Target, an ING domain-containing protein from Onchocercidae: MSVMLDHYLDNLSTLPRDLAKNLQGIRKYDMECHKRSAEIDRKLRVFVKSCQRMPKNASVSFNKEIMTLFAEIERLSNEKIRLASDTYELVDKHIRRLDNDSVKLQATIRQKYLDAAAAAEAKANKSGGKC

Starting binder: MSRRERRRRRRERIVELLRALIAEARERGLPPSEVVAALLDAMAGKTKEDVEELLRELAKARKRTNDPMLHFMERIARIWLEEQERRR

Folding the sequences together gives this model.
Amino acid sequence: MSVMLDHYLDNLSTLPRDLAKNLQGIRKYDMECHKRSAEIDRKLRVFVKSCQRMPKNASVSFNKEIMTLFAEIERLSNEKIRLASDTYELVDKHIRRLDNDSVKLQATIRQKYLDAAAAAEAKANKSGGKC
Amino acid sequence: MSRRERRRRRRERIVELLRALIAEARERGLPPSEVVAALLDAMAGKTKEDVEELLRELAKARKRTNDPMLHFMERIARIWLEEQERRR
């Protein structure tokens, strides 16, 4: 039990630097989205205060700026989603590697046991001369 | 009329208003300035409680659809509430 717990804790501490880099990238994209959202809020507050008697050219500028910010948020959100998918695949690869290593270790232990049993039986047969 | 029925009727009116605005924005390709104007006009004469219910319905809709127009409408409603409190 404690040997398995220690092994499990060691595997948790071996997360690759690429995982940390990906999570930092996701945070960066999220922060960039929030920055654009805050800019939308500022422009909207100004526009709402002035919109009761709004000239048409002010509306055109507002619309262009808001649509640009929407497009930027959409791109950043898509980049964040793609990086999250890459991160999921990275974690999945590590889980599969641990599973494969566990299978190989179990097979090695089983083979050593079978080899030891075969050697003991061969020794017994030489002693007794049995068939 | 019971409090429960008044609240249900208010929610139904808010949902219908929200549906109509979303549909018009999608079908006609309303620019942001016209969405602002339409929502401010729709909120004119509404109580603080009515607009707070609108915000709750917008939040529900955002969980089901990640549409930036819903986020934009929510921001307009929040600014309206802030301006009502400041003018008191």
């Amino acid at each position: 039990m404690s040997v398995m717990l220690d092994h499990y804790l060691d595997n948790l501490s071996t997360l690759p630097r690429d995982l940390a880099k990906n999570l930092q990238g996701i945070r960066k994209y999220d922060m960039e989205c929030h920055k654009r959202s805050a800019e939308i809020d500022r422009k909207l507050r100004v526009f709402v205060k002035s919109c009761q008697r709004m000239p048409k050219n002010a509306s055109v500028s507002f619309n262009k700026e808001i649509m640009t910010l929407f497009a930027e948020i959409e791109r950043l959100s898509n980049e964040k989603i793609r990086l999250a998918s890459d991160t999921y695949e990275l974690v999945d690869k590590h889980i599969r590697r641990l599973d494969n290593d566990s299978v190989k270790l179990q097979a090695t232990i089983r083979q050593k046991y079978l080899d030891a049993a075969a050697a003991a039986e061969a020794k017994a047969n030489k002693s007794g001369g049995k068939c | 009329m019971s409090r429960r029925e008044r609240r249900r009727r208010r929610r139904e009116r808010i949902v219908e208003l929200l549906r109509a605005l979303i549909a018009e924005a999608r079908e006609r390709g309303l620019p942001p300035s016209e969405v602002v104007a339409a929502l401010l006009d729709a909120m004119a004469g509404k109580t603080k409680e009515d607009v707070e219910e609108l915000l709750r319905e917008l939040a529900k809709a955002r969980k089901r659809t990640n549409d930036p127009m819903l986020h934009f409408m929510e921001r307009i409603a929040r600014i309206w509430l802030e301006e009502q409190e400041r003018r008191r």

All structures and effects here are computed rather than measured, with each outcome drawn from comparing predicted interfaces.

## Mutant 1

What does V36T+L40I do in the binder's second helix?

Prediction: Affinity is expected to stay about level. T36 keeps valine's contact with target F47, while I40 still meets target V48 and also reaches C51. Both substitutes resemble the originals in size, which may explain the tolerance. The starting design remains the running best.

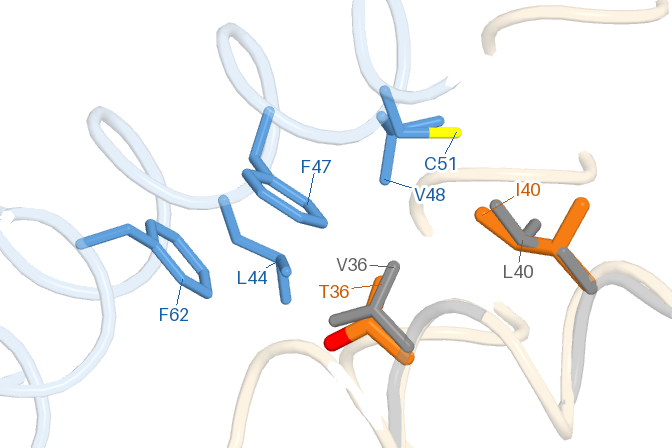
V36T+L40I near target F47, V48 and C51, with old side chains gray, new ones orange and target residues blue. Each close-up shows one of several predicted models, with close polar atoms joined by dashes; the text counts only contacts that most of the models share.

## Mutant 2

How does E82D+E83V, in the fourth helix, compare?

Prediction: Predicted affinity hardly moves, so neither change is kept. Though shorter, D82 preserves the salt bridge to target R45. Position 83 only grazes target K49 as either glutamate or valine.

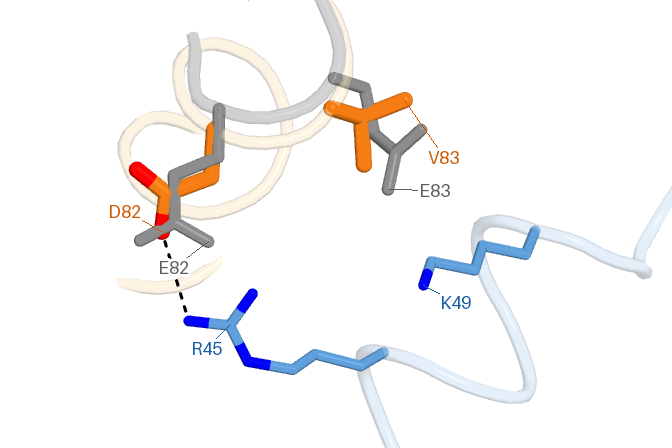
E82D+E83V beside target R45 and K49.

## Mutant 3

What follows from P68V+I76V, both in the fourth helix?

Prediction: The pair is predicted to strengthen binding and becomes the running best. V68 retains proline's contact with target F70 and extends to E74, while the smaller V76 still rests on target L44. The added reach at 68 may help, but neither change is tested alone.

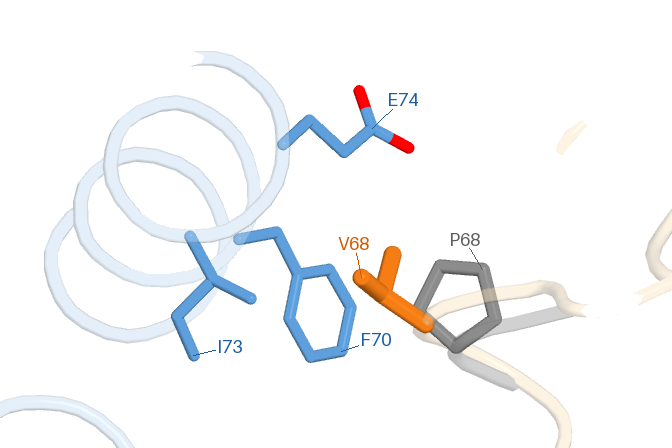
P68V near target F70, I73 and E74.

## Mutant 4

What about S33A+F72L, in the second and fourth helices?

Prediction: Expected affinity is similar, and the running best stands. A33 gives up serine's side-chain hydrogen bond to target N63 but keeps the backbone one. L72 holds target L44 and F70 while losing I40, F62 and I66. New contacts, including binder H71 against target F70, may compensate.

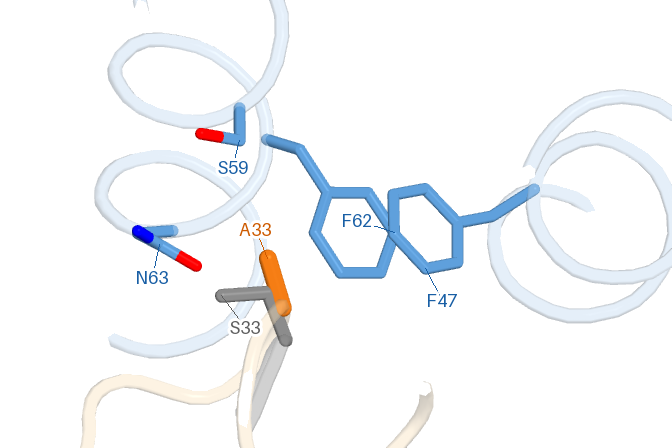
S33A among target F47, S59, F62 and N63.

## Mutant 5

How does the binder respond to D50E+V68T?

Prediction: Predicted affinity decreases. Position 50, in the third helix, makes no lasting target contact with either side chain. T68 stays on target F70 but loses E74. Swapping a methyl for a hydroxyl beside an aromatic ring is the likelier cause.

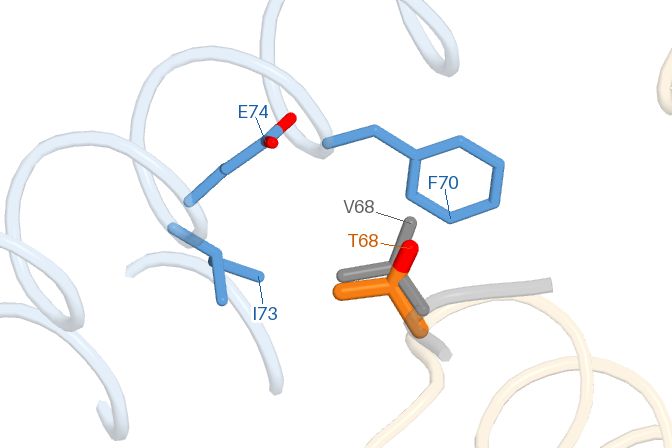
V68T near target F70, I73 and E74.

## Mutant 6

What happens with P32E+R75K, in the second and fourth helices?

Prediction: Predicted affinity falls sharply. Proline lies against target N63, I66 and M67, whereas E32 keeps only I66. K75 forms a hydrogen bond to target S37 and a salt bridge to D41, where arginine makes little contact in the running best. Suspicion therefore falls on the charge at 32, beside a largely nonpolar patch.

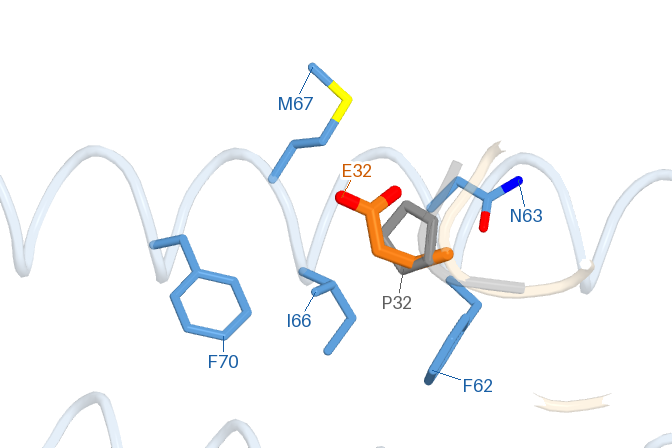
P32E near target N63, I66 and M67.

## Mutant 7

Where does L40A+V68D leave the interface?

Prediction: It is expected to reduce affinity. The short A40 no longer reaches target V48, and D68 loses hold of target F70 and E74. Aspartate is a poor partner for an aromatic face and may be repelled by E74. Either change could be responsible.

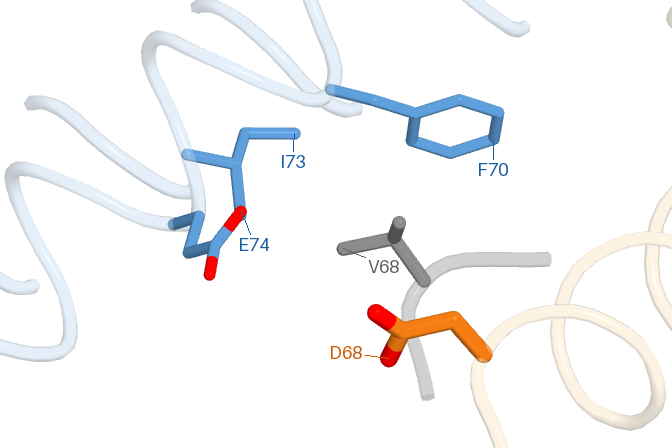
D68 from V68D, with target F70, I73 and E74.

## Mutant 8

What comes of P31E+S33I, where a loop enters the second helix?

Prediction: These changes are predicted to weaken binding. E31 still touches target N63, as proline does. I33 keeps target F47, F62 and the backbone hydrogen bond to N63, but cannot make serine's side-chain bond. The binder shifts, and its F72 leaves target I40 and F62, which may account for the cost.

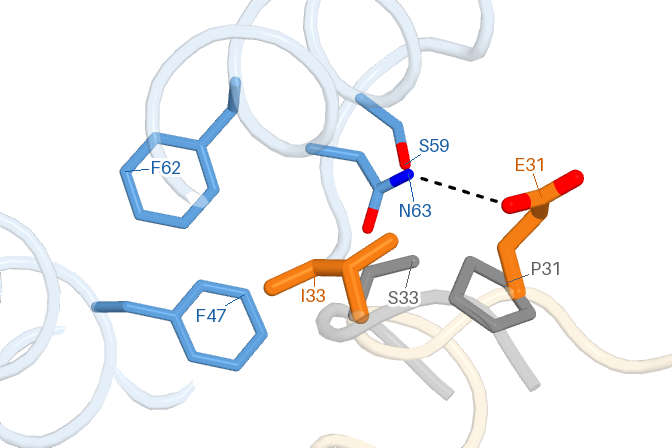
P31E+S33I near target F47, F62 and N63.

## Mutant 9

What is the effect of P32A+L40S in the second helix?

Prediction: Expected affinity drops steeply. A32 keeps target I66 and gains F62 and a backbone hydrogen bond to N63, but loses proline's packing on N63 and M67. The small, polar S40 leaves target V48. Reduced nonpolar coverage at both sites is a plausible reason.

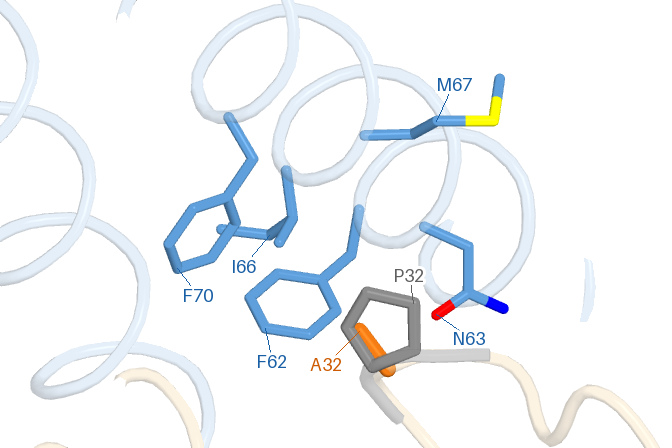
P32A beside target F62, N63, I66 and M67.

## Mutant 10

How does L40V+I79T fare?

Prediction: The pair is predicted to destabilize the complex. V40 trades target V48 for C51. In the fourth helix, T79 still meets target L44 and R45, but with less nonpolar surface than isoleucine. Binder E82 also loses its salt bridge to target R45, so several losses may contribute.

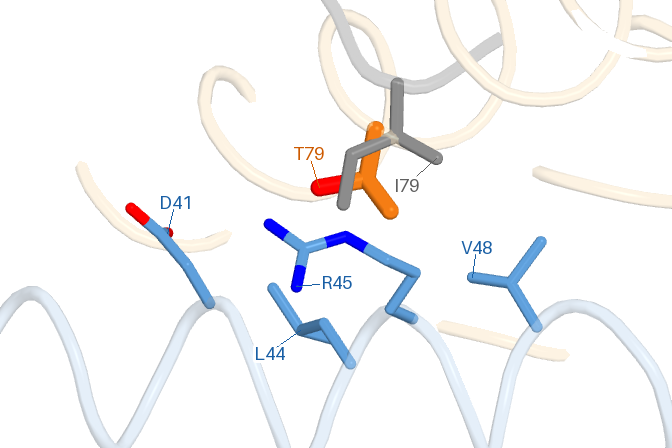
I79T among target D41, L44, R45 and V48.

## Mutant 11

What does F72Y+I79Q do in the fourth helix?

Prediction: Predicted affinity falls dramatically, and no reliable binding arrangement emerges. In the running best, F72 sits among target I40, L44, F62, I66 and F70, and I79 covers L44 and R45. Polar groups may suit this greasy surface poorly, though the new contacts cannot be read.

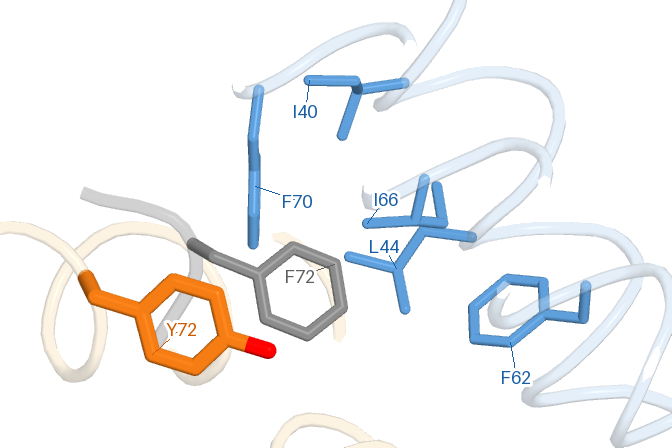
F72Y laid onto the earlier design's pose, with target I40, L44, F62, I66 and F70.

## Mutant 12

And P31H+P32S, at the start of the second helix?

Prediction: This is expected to reduce affinity greatly, leaving the binder's placement uncertain. Originally P31 touches target N63, and P32 covers N63, I66 and M67. Removing both prolines may sacrifice backbone rigidity along with that packing.

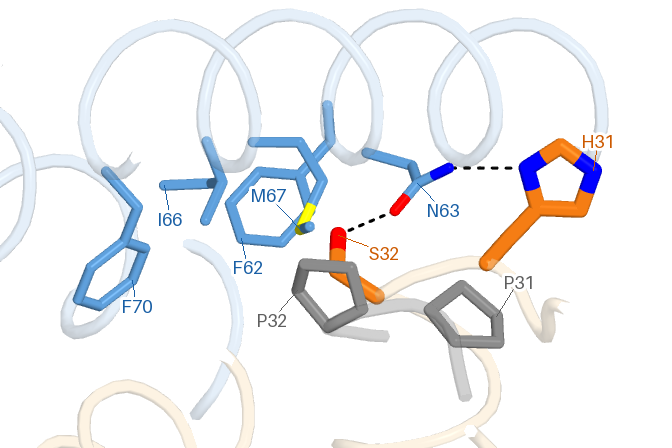
P31H+P32S near target N63, I66 and M67.

## Mutant 13

What results from L40F+F72Y?

Prediction: Predicted affinity declines. F40 adds target F47 to leucine's V48 contact. Y72 keeps target L44, I66 and F70, exchanges I40 and F62 for N63 and M67, and hydrogen-bonds to N63. The binder moves, perhaps to fit the extra bulk, and its residues 31 to 33 lose some packing.

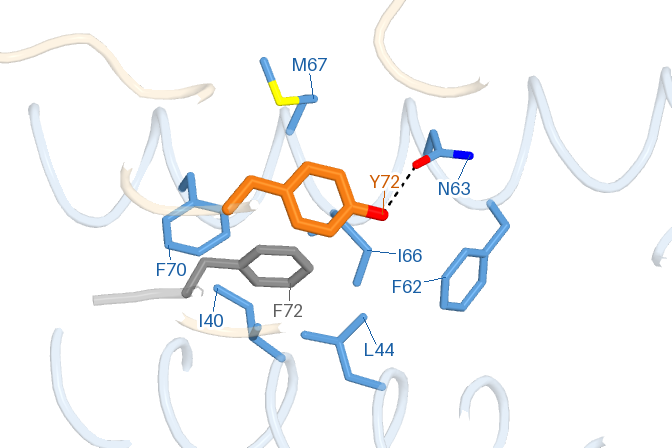
F72Y near target L44, N63, I66, M67 and F70.

## Mutant 14

What about H71D+F72L, neighbors in the fourth helix?

Prediction: Predicted affinity increases, making this the running best, with P68V+I76V retained. D71 rests against target F70, whereas histidine has no steady contact. L72 keeps only target L44 and F70, and binder R75 now packs against and hydrogen-bonds to target S37. Similar S37 contacts appear in mutants predicted to bind more weakly, and F72L brings no gain alongside S33A, so the source of the improvement is unclear.

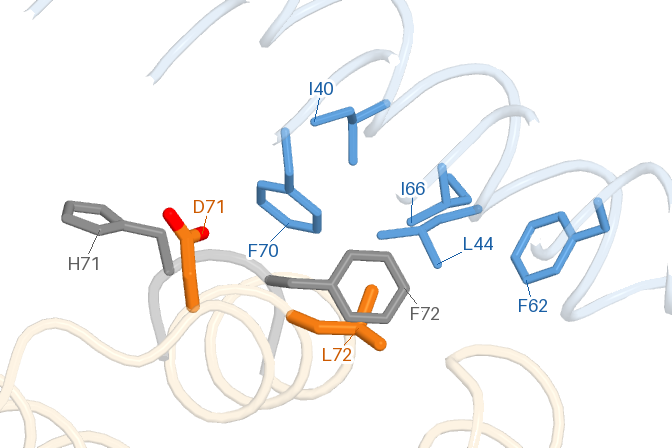
H71D+F72L with target I40, L44, F62, I66 and F70.

## Mutant 15

How does S33F+R75K compare?

Prediction: Modelled affinity is essentially unchanged, and the running best stays. F33 loses the side-chain hydrogen bond to target N63 but spreads onto M54 and S59. K75, still positive, preserves the salt bridge to target D41 and a hydrogen bond to S37, though not the one to its backbone. Gains and losses may balance.

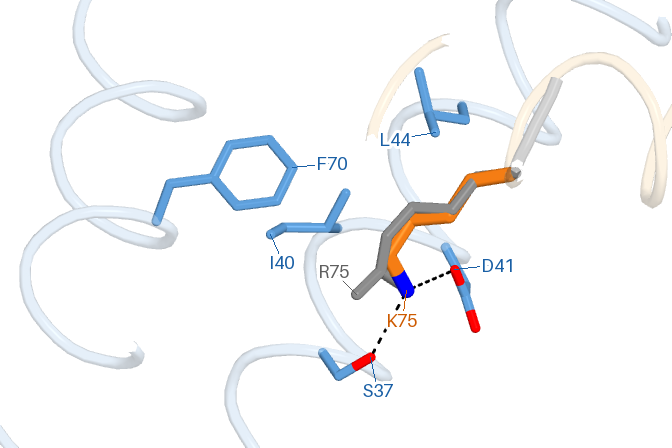
R75K beside target S37, I40, D41 and L44.

## Mutant 16

What happens with P32I+R75D?

Prediction: The pair is predicted to weaken binding severely, with no dependable pose. It removes the proline lying on target N63, I66 and M67, and puts a negative charge where arginine pairs with target D41. Repulsion is plausible, but every mutant lacking P32 suffers heavily, so D75 cannot be singled out.

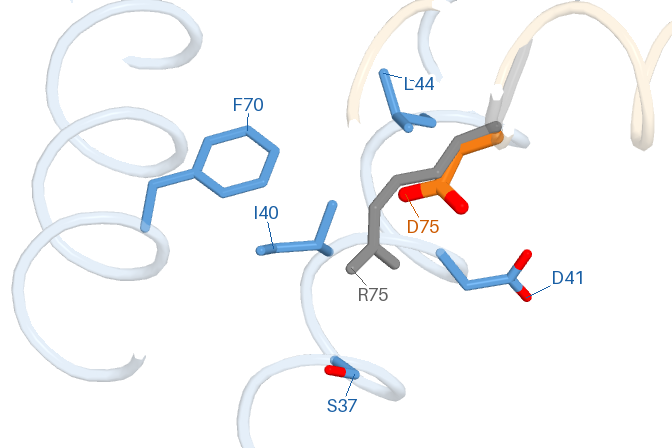
R75D near target S37, I40 and D41.

## Mutant 17

What does R75H+I79V do in the fourth helix?

Prediction: Expected affinity holds roughly steady, so the running best is unchanged. H75 replaces the salt bridge to target D41 with a hydrogen bond and lies against S37, I40 and F70. V79 keeps target L44 and R45 and adds D41 and V48, suggesting that a smaller nonpolar residue suffices.

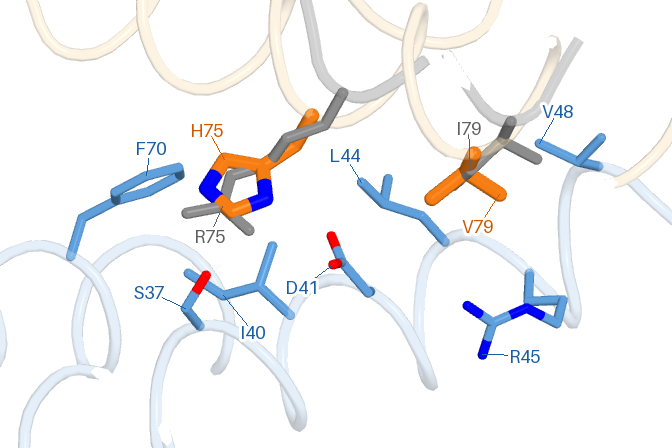
R75H+I79V among target S37, D41, L44, R45 and V48.

## The overall best

Mutant 14 carries P68V+H71D+F72L+I76V. It is predicted to bind far more strongly than the starting design, with a confidently modelled interface.

Final binder: MSRRERRRRRRERIVELLRALIAEARERGLPPSEVVAALLDAMAGKTKEDVEELLRELAKARKRTNDVMLDLMERVARIWLEEQERRR

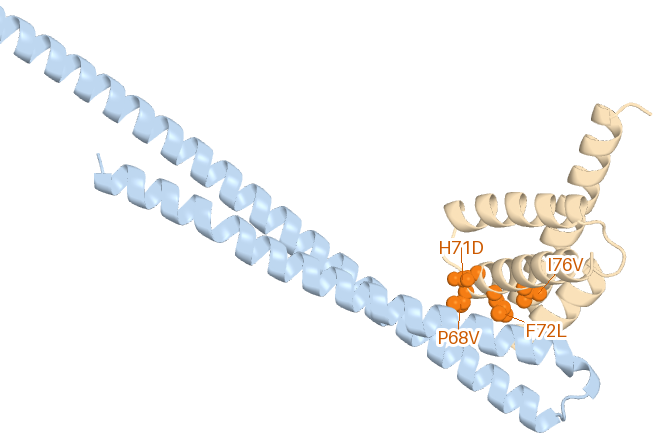
The final complex, with the target pale blue, the binder pale orange and side chains that differ from the start as orange spheres.

## What the target wants

The predictions favor nonpolar coverage of the target's helical face, with polar contacts around it, although the paired changes leave individual roles inferred. In and just before the binder's second helix, they favor P31 and especially P32 against target N63, I66 and M67. Position 33 keeps a backbone hydrogen bond to target N63 and tolerates serine, alanine or phenylalanine in the pairs tried. Valine or threonine at 36 suits target F47, and leucine or isoleucine at 40 suits target V48.

In the fourth helix, the favored combination puts V68, D71 and L72 against target F70, with L72, V76 and isoleucine or valine at 79 covering target L44. Position 75 accepts arginine, lysine or histidine facing target S37 and D41, and an acidic residue at 82 pairs with target R45.

The predictions argue against replacing P32, shrinking or enlarging position 40, placing polar residues at 68 or 79, and using tyrosine at 72 or aspartate at 75.